Side-chain substitutions in a minibinder against a prophage protein

The target was a prophage protein, with this sequence: MKEITINGKATPIHFGMKAIAEFTKRQESDFAGNITTTAAVGSIDSIVALTAVGLNEGARRSGSECRYTEDDVWDIFDNEPHLVLEITQLFVDSIAPLTDKLGGMVKNGRAAARKR

The starting minibinder had this sequence: SDEVEREVREFMRRYPPRRVIRTLIELIINGAFLGLPISDDIREVIRTKSPDAIFRLMVRIVRFFRRVRRAR

The predicted pose of the binder on its target:
């Protein structure tokens, strides 16, 4: 189980399939063609939502009754801004094996992704 | 390629650091989901806190997206 230190306290965090599901809900903008347009619509909201999912999954998997709202994550990031990139790194490292697996298995599931 | 570097350089010049970091994070998340291997690049940004490392990572991600979009 991965941990991130928040306010001096080692805190469980887990980025799994719930984090992937949350990301797919937020995938709406076409940022590929224009960095300025991406800057206008791009937001820290994606990482905030993913962090909340990750912290709640870490809590659930470690038997904690703690629950985190997105507002709690905004407060965490306001207090310790360095956590934004650190958590982003954890997210990327955690999902890489999952996306590799899903890429290999999901050739038949492409139509299902469009329905959602 | 020259165009991507120019665009990213202008973006980093025009916008405050907070906005640049917001954009970088969104680019990172979306690049990772499309399979771009950027873990080492992110680690370098965190370690160095260098505008050059940020610039190189943004350029790499934007170039990747334009290749993916063109292949459509």
């Amino acid at each position: 189980m991965k941990e991130i230190t928040i306010n001096g306290k080692a805190t469980p965090i887990h980025f799994g399939m719930k984090a992937i599901a949350e990301f797919t809900k937020r995938q709406e903008s076409d940022f590929a063609g224009n960095i300025t347009t991406t800057a206008a619509v791009g937001s820290i909201d994606s990482i905030v939502a993913l962090t909340a999912v990750g912290l709640n999954e870490g809590a659930r998997r470690s038997g904690s009754e703690c629950r985190y709202t997105e507002d709690d994550v905004w407060d965490i990031f306001d207090n310790e801004p360095h956590l934004v990139l650190e958590i982003t790194q954890l997210f990327v490292d955690s999902i890489a094996p999952l996306t590799d697996k899903l890429g290999g298995m999901v050739k038949n599931g492409r139509a299902a992704a469009r329905k959602r | 390629s020259d165009e991507v570097e120019r665009e990213v350089r202008e973006f980093m010049r025009r916008y405050p650091p907070r906005r640049v970091i917001r954009t970088l994070i969104e680019l990172i998340i979306n690049g990772a989901f499309l399979g771009l291997p950027i873990s080492d690049d992110i680690r370098e940004v965190i370690r160095t806190k260098s505008p050059d490392a940020i610039f190189r990572l943004m350029v790499r991600i934007v170039r990747f997206f334009r290749r993916v979009r063109r292949a459509r």

All structures and effects on binding described here came from computational prediction, and none was measured in a laboratory.

The first variant changed binder threonine 23 to isoleucine and phenylalanine 33 to leucine, and it came out ahead in the prediction. Both positions lay in helix 2. Thr23 had rested against target Ile35, whereas Ile23 met target Ala39. Leu33 kept the phenylalanine's contacts with target Phe23 and Phe91 and exchanged Ile20 for Ile95. Elsewhere, binder Ser39 gained a hydrogen bond to target Gln89. Aliphatic side chains plausibly suited these nonpolar surfaces, although neither substitution could be credited alone. The variant became the parent sequence, the design on which further changes were made.

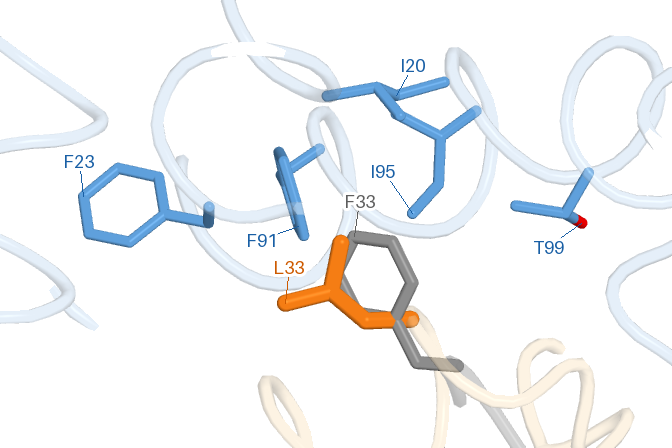
Binder phenylalanine 33 to leucine, with the old side chain in gray, the new one in orange, and target Ile20, Phe23, Phe91 and Ile95 in blue. Here and below, any dashes link polar atoms that lie close in one sampled model; a bond that most other predictions lack is treated as absent in the text.

Changing binder glutamate 26 to tyrosine, in helix 2, was predicted to be damaging. The glutamate had lain against target Phe31 and formed a hydrogen bond with target Ser46, but the variant could not be placed reliably on the target. A bulky aromatic ring may have been a poor replacement for a carboxylate at this partly polar site. Glu26 was retained.

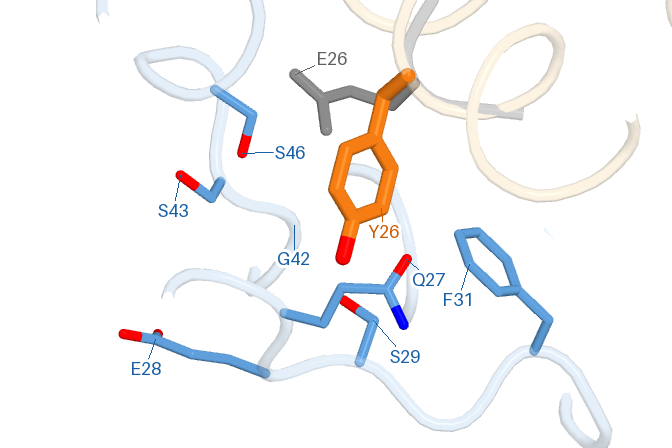
Binder glutamate 26 to tyrosine, with target Gln27, Phe31, Gly42 and Ser46.

The substitution of binder arginine 69 to asparagine, in helix 4, left computed binding about the same. Arg69 had formed a salt bridge with target Asp30 and touched target Ala32, and the shorter, neutral asparagine kept only the latter contact. The salt bridge therefore appeared to contribute little, as is common for ion pairs that compete with water. The parent sequence was unchanged.

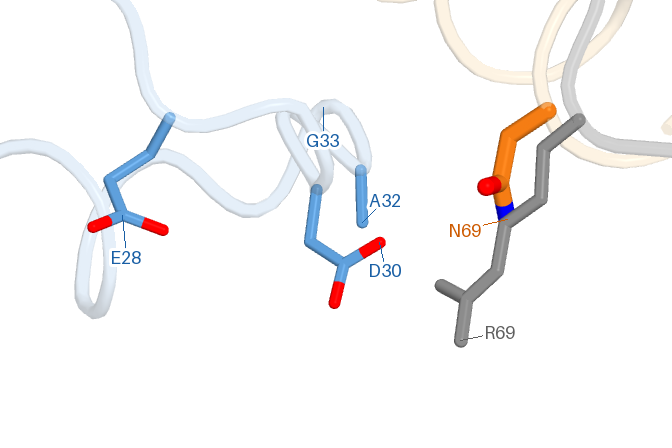
Binder arginine 69 to asparagine, near target Glu28, Asp30, Ala32 and Gly33.

When binder isoleucine 23 to lysine was combined with phenylalanine 64 to leucine, computed binding went down sharply. Ile23 had contacted target Ala39, while Phe64, in helix 4, had no consistent partner on the target. No dependable complex emerged for the variant. A charge at a nonpolar contact was one plausible cause, but the change at position 64 might also have disturbed the binder's own fold. Neither substitution was kept.

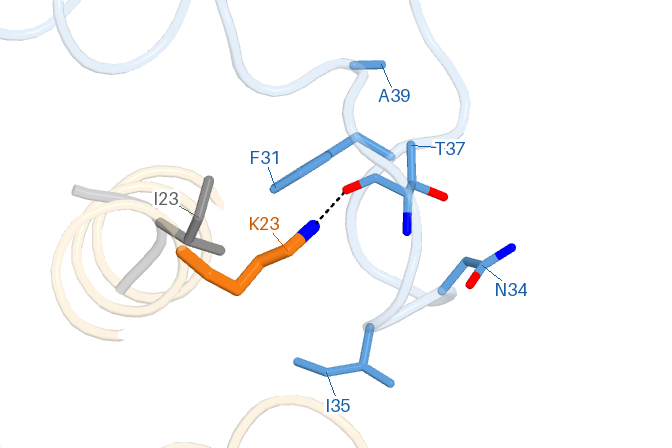
Binder isoleucine 23 to lysine, with target Phe31, Ile35 and Ala39.

A variant carrying binder glutamate 7 to asparagine, in helix 1, came out far behind in the prediction and was set aside. Glu7 had only grazed target Gly33, yet with asparagine the binder's position became uncertain. So faint a contact did not explain the size of the loss.

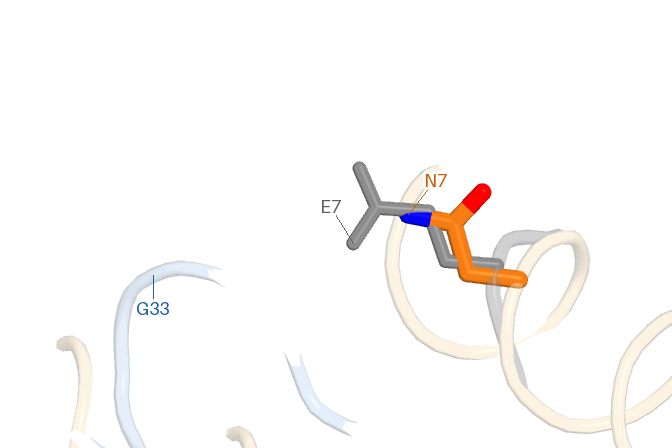
Binder glutamate 7 to asparagine, beside target Gly33.

Together, binder leucine 34 to glutamate and isoleucine 42 to valine were predicted to be severely damaging. Leu34, in helix 2, had made no lasting contact with the target, whereas Ile42, in helix 3, had sat against target Gln89 and Val92. The variant had no well-defined binding mode. Valine may have left that contact underfilled, or the new charge may have unsettled the binder, and the pairing left both possibilities open. The parent sequence stood.

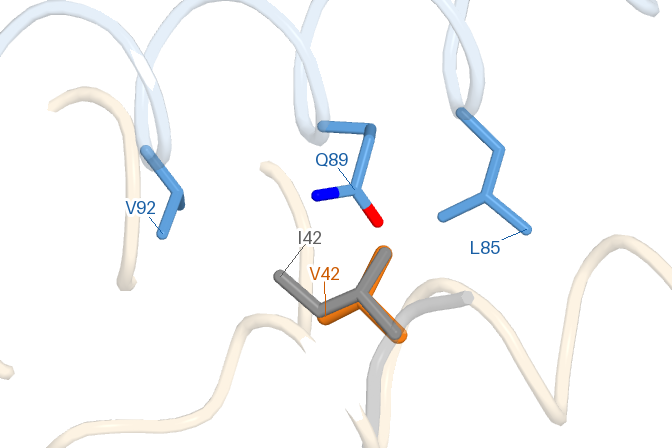
Binder isoleucine 42 to valine, superimposed on the parent's pose, with target Leu85, Gln89 and Val92.

On changing binder leucine 33 to lysine, computed binding fell steeply, and the substitution was dropped. Leu33 had nestled among target Phe23, Phe91 and Ile95, and the lysine variant gave no trustworthy arrangement of the two chains. These hydrophobic side chains probably offered too little to repay the cost of stripping water from a charged amino group.

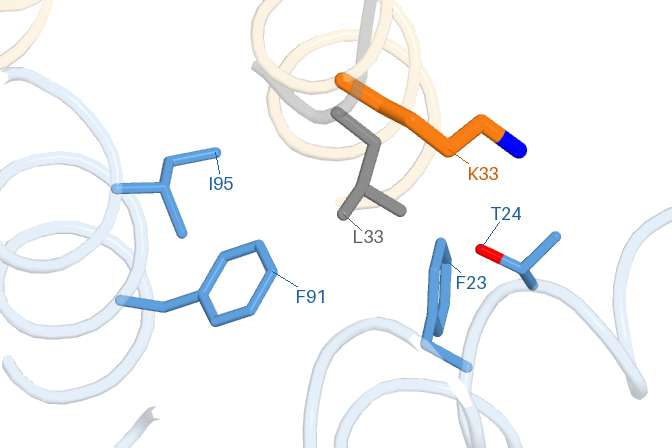
Binder leucine 33 to lysine, with target Phe23, Thr24, Phe91 and Ile95.

Binder isoleucine 42 to glutamine came out behind in the prediction and was not carried forward. The isoleucine had packed against target Gln89 and Val92, while the glutamine's contacts could not be assigned with confidence. Although target Gln89 has a polar tip, the result suggested that this site called for hydrocarbon packing more than for another amide.

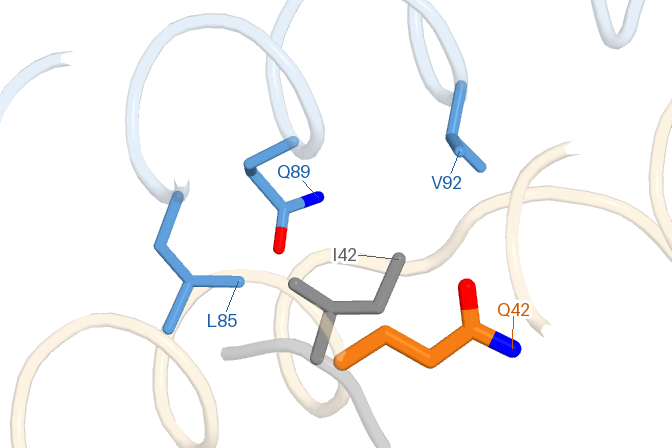
Binder isoleucine 42 to glutamine, overlaid on the parent's pose, with target Leu85, Gln89 and Val92.

With binder isoleucine 29 to serine, in helix 2, computed binding went down by a wide margin. Ile29 had reached target Ser46, Ile47, Leu50 and Phe91, and the serine variant found no reliable seat on the target. A small, polar side chain presumably left this largely hydrophobic pocket unfilled. The isoleucine was kept.

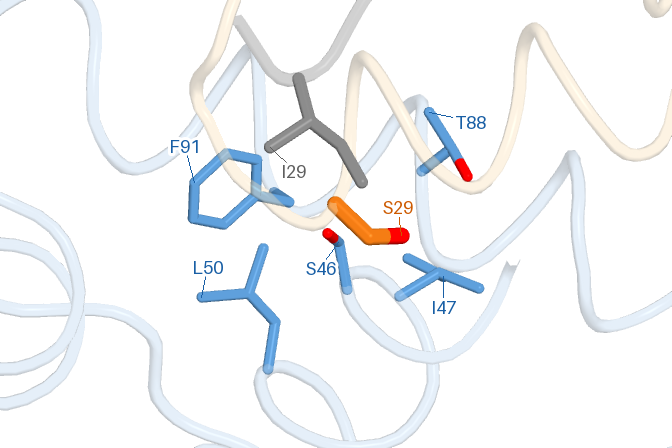
Binder isoleucine 29 to serine, laid onto the parent's pose, with target Ser46, Ile47, Leu50 and Phe91.

Changing binder leucine 33 to glutamate was predicted to be highly damaging. The leucine's fit against target Phe23, Phe91 and Ile95 gave way to an unresolved interface. Since lysine had fared similarly, the likely difficulty was the burial of a charge of either sign in this nonpolar patch. Leu33 stayed in the parent sequence.

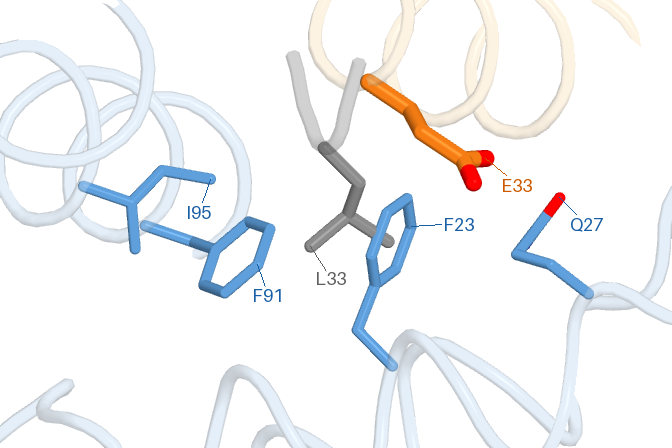
Binder leucine 33 to glutamate, with target Phe23, Gln27, Phe91 and Ile95.

The pairing of binder glycine 35 to histidine with isoleucine 42 to valine came out far behind in the prediction and was discarded. Gly35, in a loop, had brushed target Thr99, and Ile42 had met target Gln89 and Val92, but the variant's placement was uncertain. The loop may have needed the backbone freedom of glycine, or valine may have been too short. Both variants containing Val42 had fared badly, but neither isolated it.

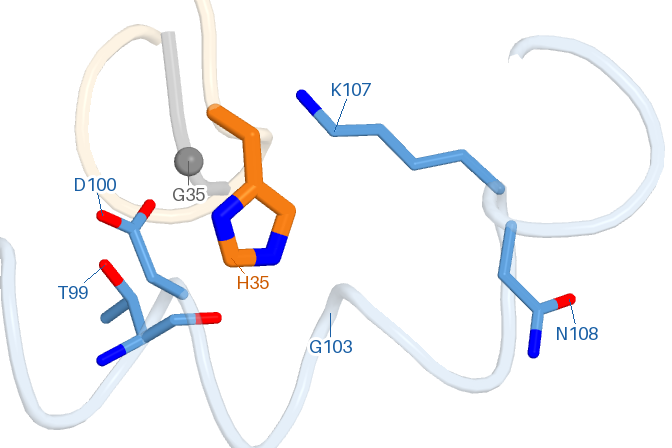
Binder glycine 35 to histidine, near target Thr99, Asp100 and Gly103.

Binder isoleucine 42 to leucine was predicted to be strongly advantageous. Ile42 had leaned on target Gln89 and Val92, whereas Leu42 lay against Thr88 and Gln89. Binder Ile23 and Arg66 gained packing with target Thr38 and Gly33, respectively, while binder Arg22, Ile25 and Ala32 lost their respective contacts with target Ile44, Val84 and Val92. Since the two side chains are isomers, the gain probably came from shape, with leucine's more distant branch point fitting the target helix better. This variant became the parent sequence.

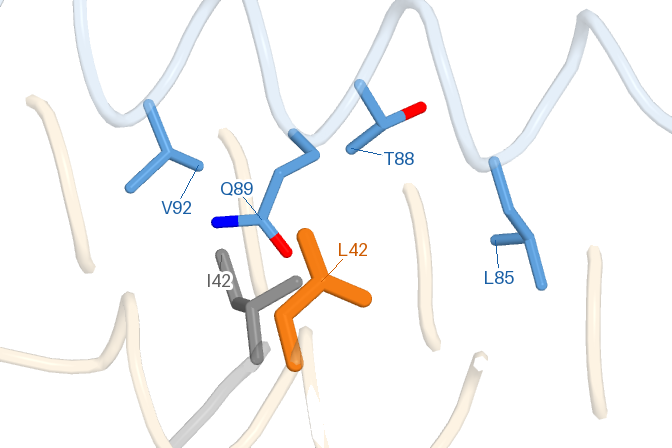
Binder isoleucine 42 to leucine, with target Leu85, Thr88, Gln89 and Val92.

For binder isoleucine 23 to leucine together with leucine 27 to serine, computed binding dropped greatly. Ile23 had touched target Thr38 and Ala39, and Leu27, a turn further along helix 2, had covered target Phe31. The new side chains could not be positioned dependably. Loss of nonpolar cover over the aromatic ring was a reasonable explanation, though altered branching at position 23 could also have mattered. Neither change was adopted.

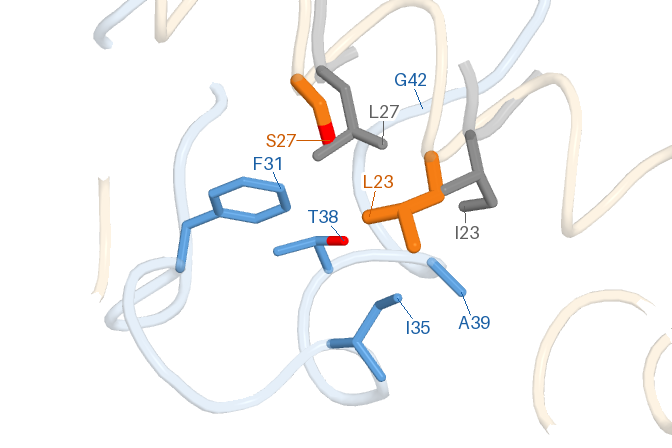
Binder isoleucine 23 to leucine and leucine 27 to serine, with target Phe31, Ile35, Thr38 and Ala39.

A variant combining binder serine 39 to alanine and leucine 42 to isoleucine, both in helix 3, was predicted to be very damaging. Ser39 had formed hydrogen bonds with target Gln89 and Asp93, which alanine, lacking a hydroxyl, merely skimmed. Ile42 returned to target Gln89 and Val92, giving up Thr88. Among other shifts, binder Ile23 moved from target Thr38 to Ile35. Undoing the favorable leucine might alone have accounted for the loss, so the worth of the serine's bonds remained uncertain. Ser39 and Leu42 were retained.

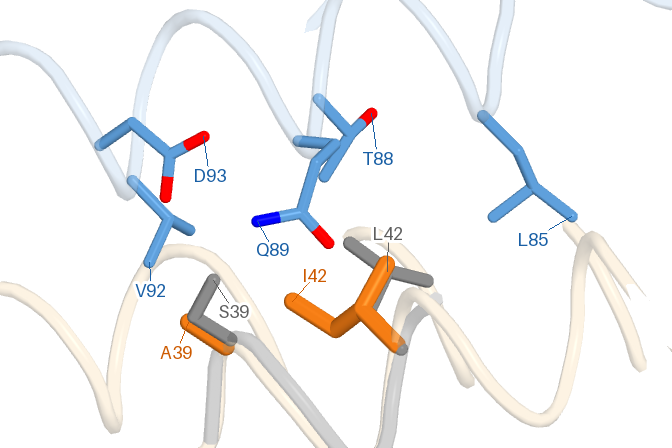
Binder leucine 42 to isoleucine and serine 39 to alanine, with target Thr88, Gln89, Val92 and Asp93.

Changing binder isoleucine 38 to lysine, in the loop before helix 3, sent computed binding far down. Ile38 had made only glancing contact with target Val92, and the variant yielded no convincing complex. That contact hardly explained the result, although the isoleucine may have helped to hold the loop in shape. The parent sequence was left as it was.

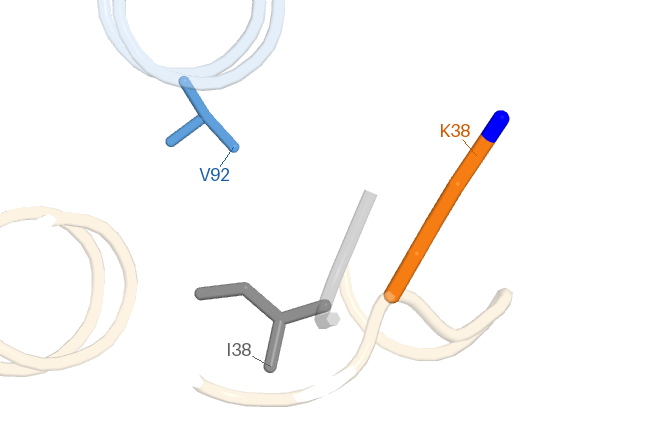
Binder isoleucine 38 to lysine, beside target Val92.

Binder isoleucine 25 to alanine, in helix 2, came out ahead in the prediction. Ile25 had pressed against target Ile47 and Leu85, whereas Ala25 met target Thr88. Binder Ile21 gained contacts with target Val84 and Leu85, and binder Ile23 exchanged target Thr38 for Ile44. Meanwhile, binder Glu26 lost its hydrogen bond to the target Ser46 side chain, and binder Ile29 parted from target Leu50. The small, helix-favoring alanine may have let helix 2 settle more comfortably against the target. It was carried into the parent sequence.

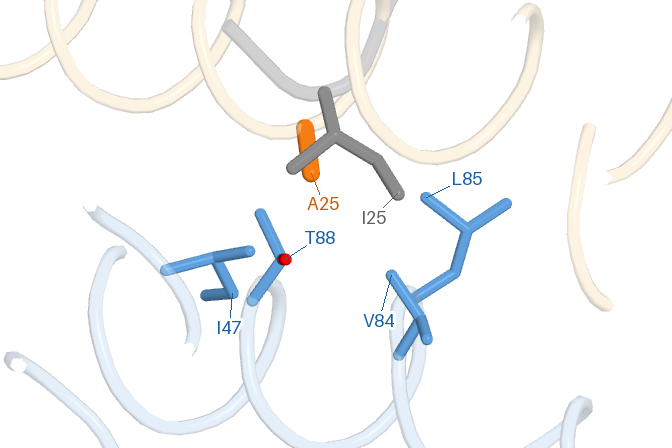
Binder isoleucine 25 to alanine, with target Ile47, Val84, Leu85 and Thr88.

The substitution of binder glutamate 7 to aspartate was predicted to be tolerated, with no clear gain, and was not kept. Glu7 had lightly touched target residues Gly33 to Thr36, while Asp7 had no persistent partner. Binder Ala25 and Ile29 picked up target Ile47 and Leu50, respectively, and binder Phe11 lost target Ile35. Set beside the asparagine result, obtained in an earlier parent, this suggested that negative charge mattered more here than direct contact.

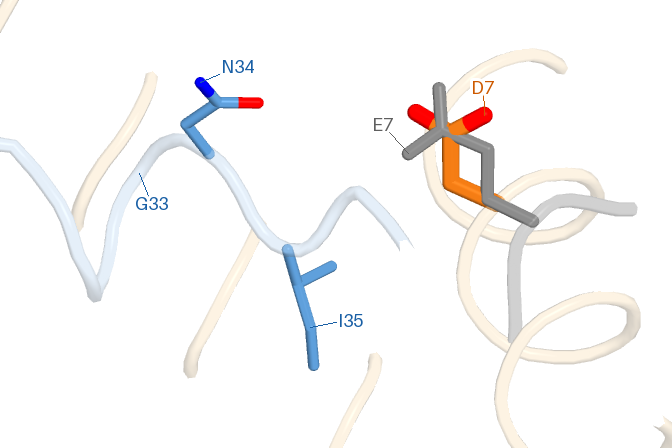
Binder glutamate 7 to aspartate, near target Gly33, Asn34 and Ile35.

The best design overall carried threonine 23 to isoleucine, isoleucine 25 to alanine, phenylalanine 33 to leucine and isoleucine 42 to leucine. It came out far ahead of the starting minibinder in the prediction, with a confidently modelled interface, and had this sequence: SDEVEREVREFMRRYPPRRVIRILAELIINGALLGLPISDDLREVIRTKSPDAIFRLMVRIVRFFRRVRRAR

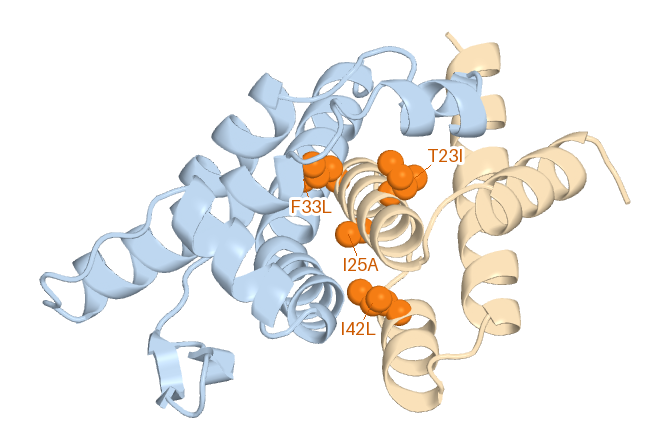
The final complex, with the target in pale blue, the binder in pale orange, and the side chains that differ from the start as orange spheres.

The predictions favored a binder whose helix 2 presented a mostly nonpolar face. Binder Ile29 and Leu33 lay against target Phe23 and Phe91, binder Ile23 against target Ile35, Ala39 and Ile44, and binder Leu27 against target Phe31, with a small residue preferred at position 25, opposite target Thr88. Binder Glu26 and Asn30 supplied hydrogen bonds to target Gln27, and Glu26 also reached the backbone of target Ser46 and Ile47. In helix 3, leucine was the favored side chain at position 42, against target Leu85, Thr88 and Gln89, flanked by polar contacts from binder Ser39 and Arg43 to target Gln89 and Asp93, whose separate contributions were not established.

The predictions disfavored either charge at binder position 33, serine at 29, glutamine at 42, tyrosine at 26, lysine at 38 and loss of the acidic group at 7. A charge at 23 and a polar residue at 27 were also suspect, though seen only in paired substitutions. Overall, computed binding rewarded hydrophobic side chains of fitting size and branching more than bulk alone.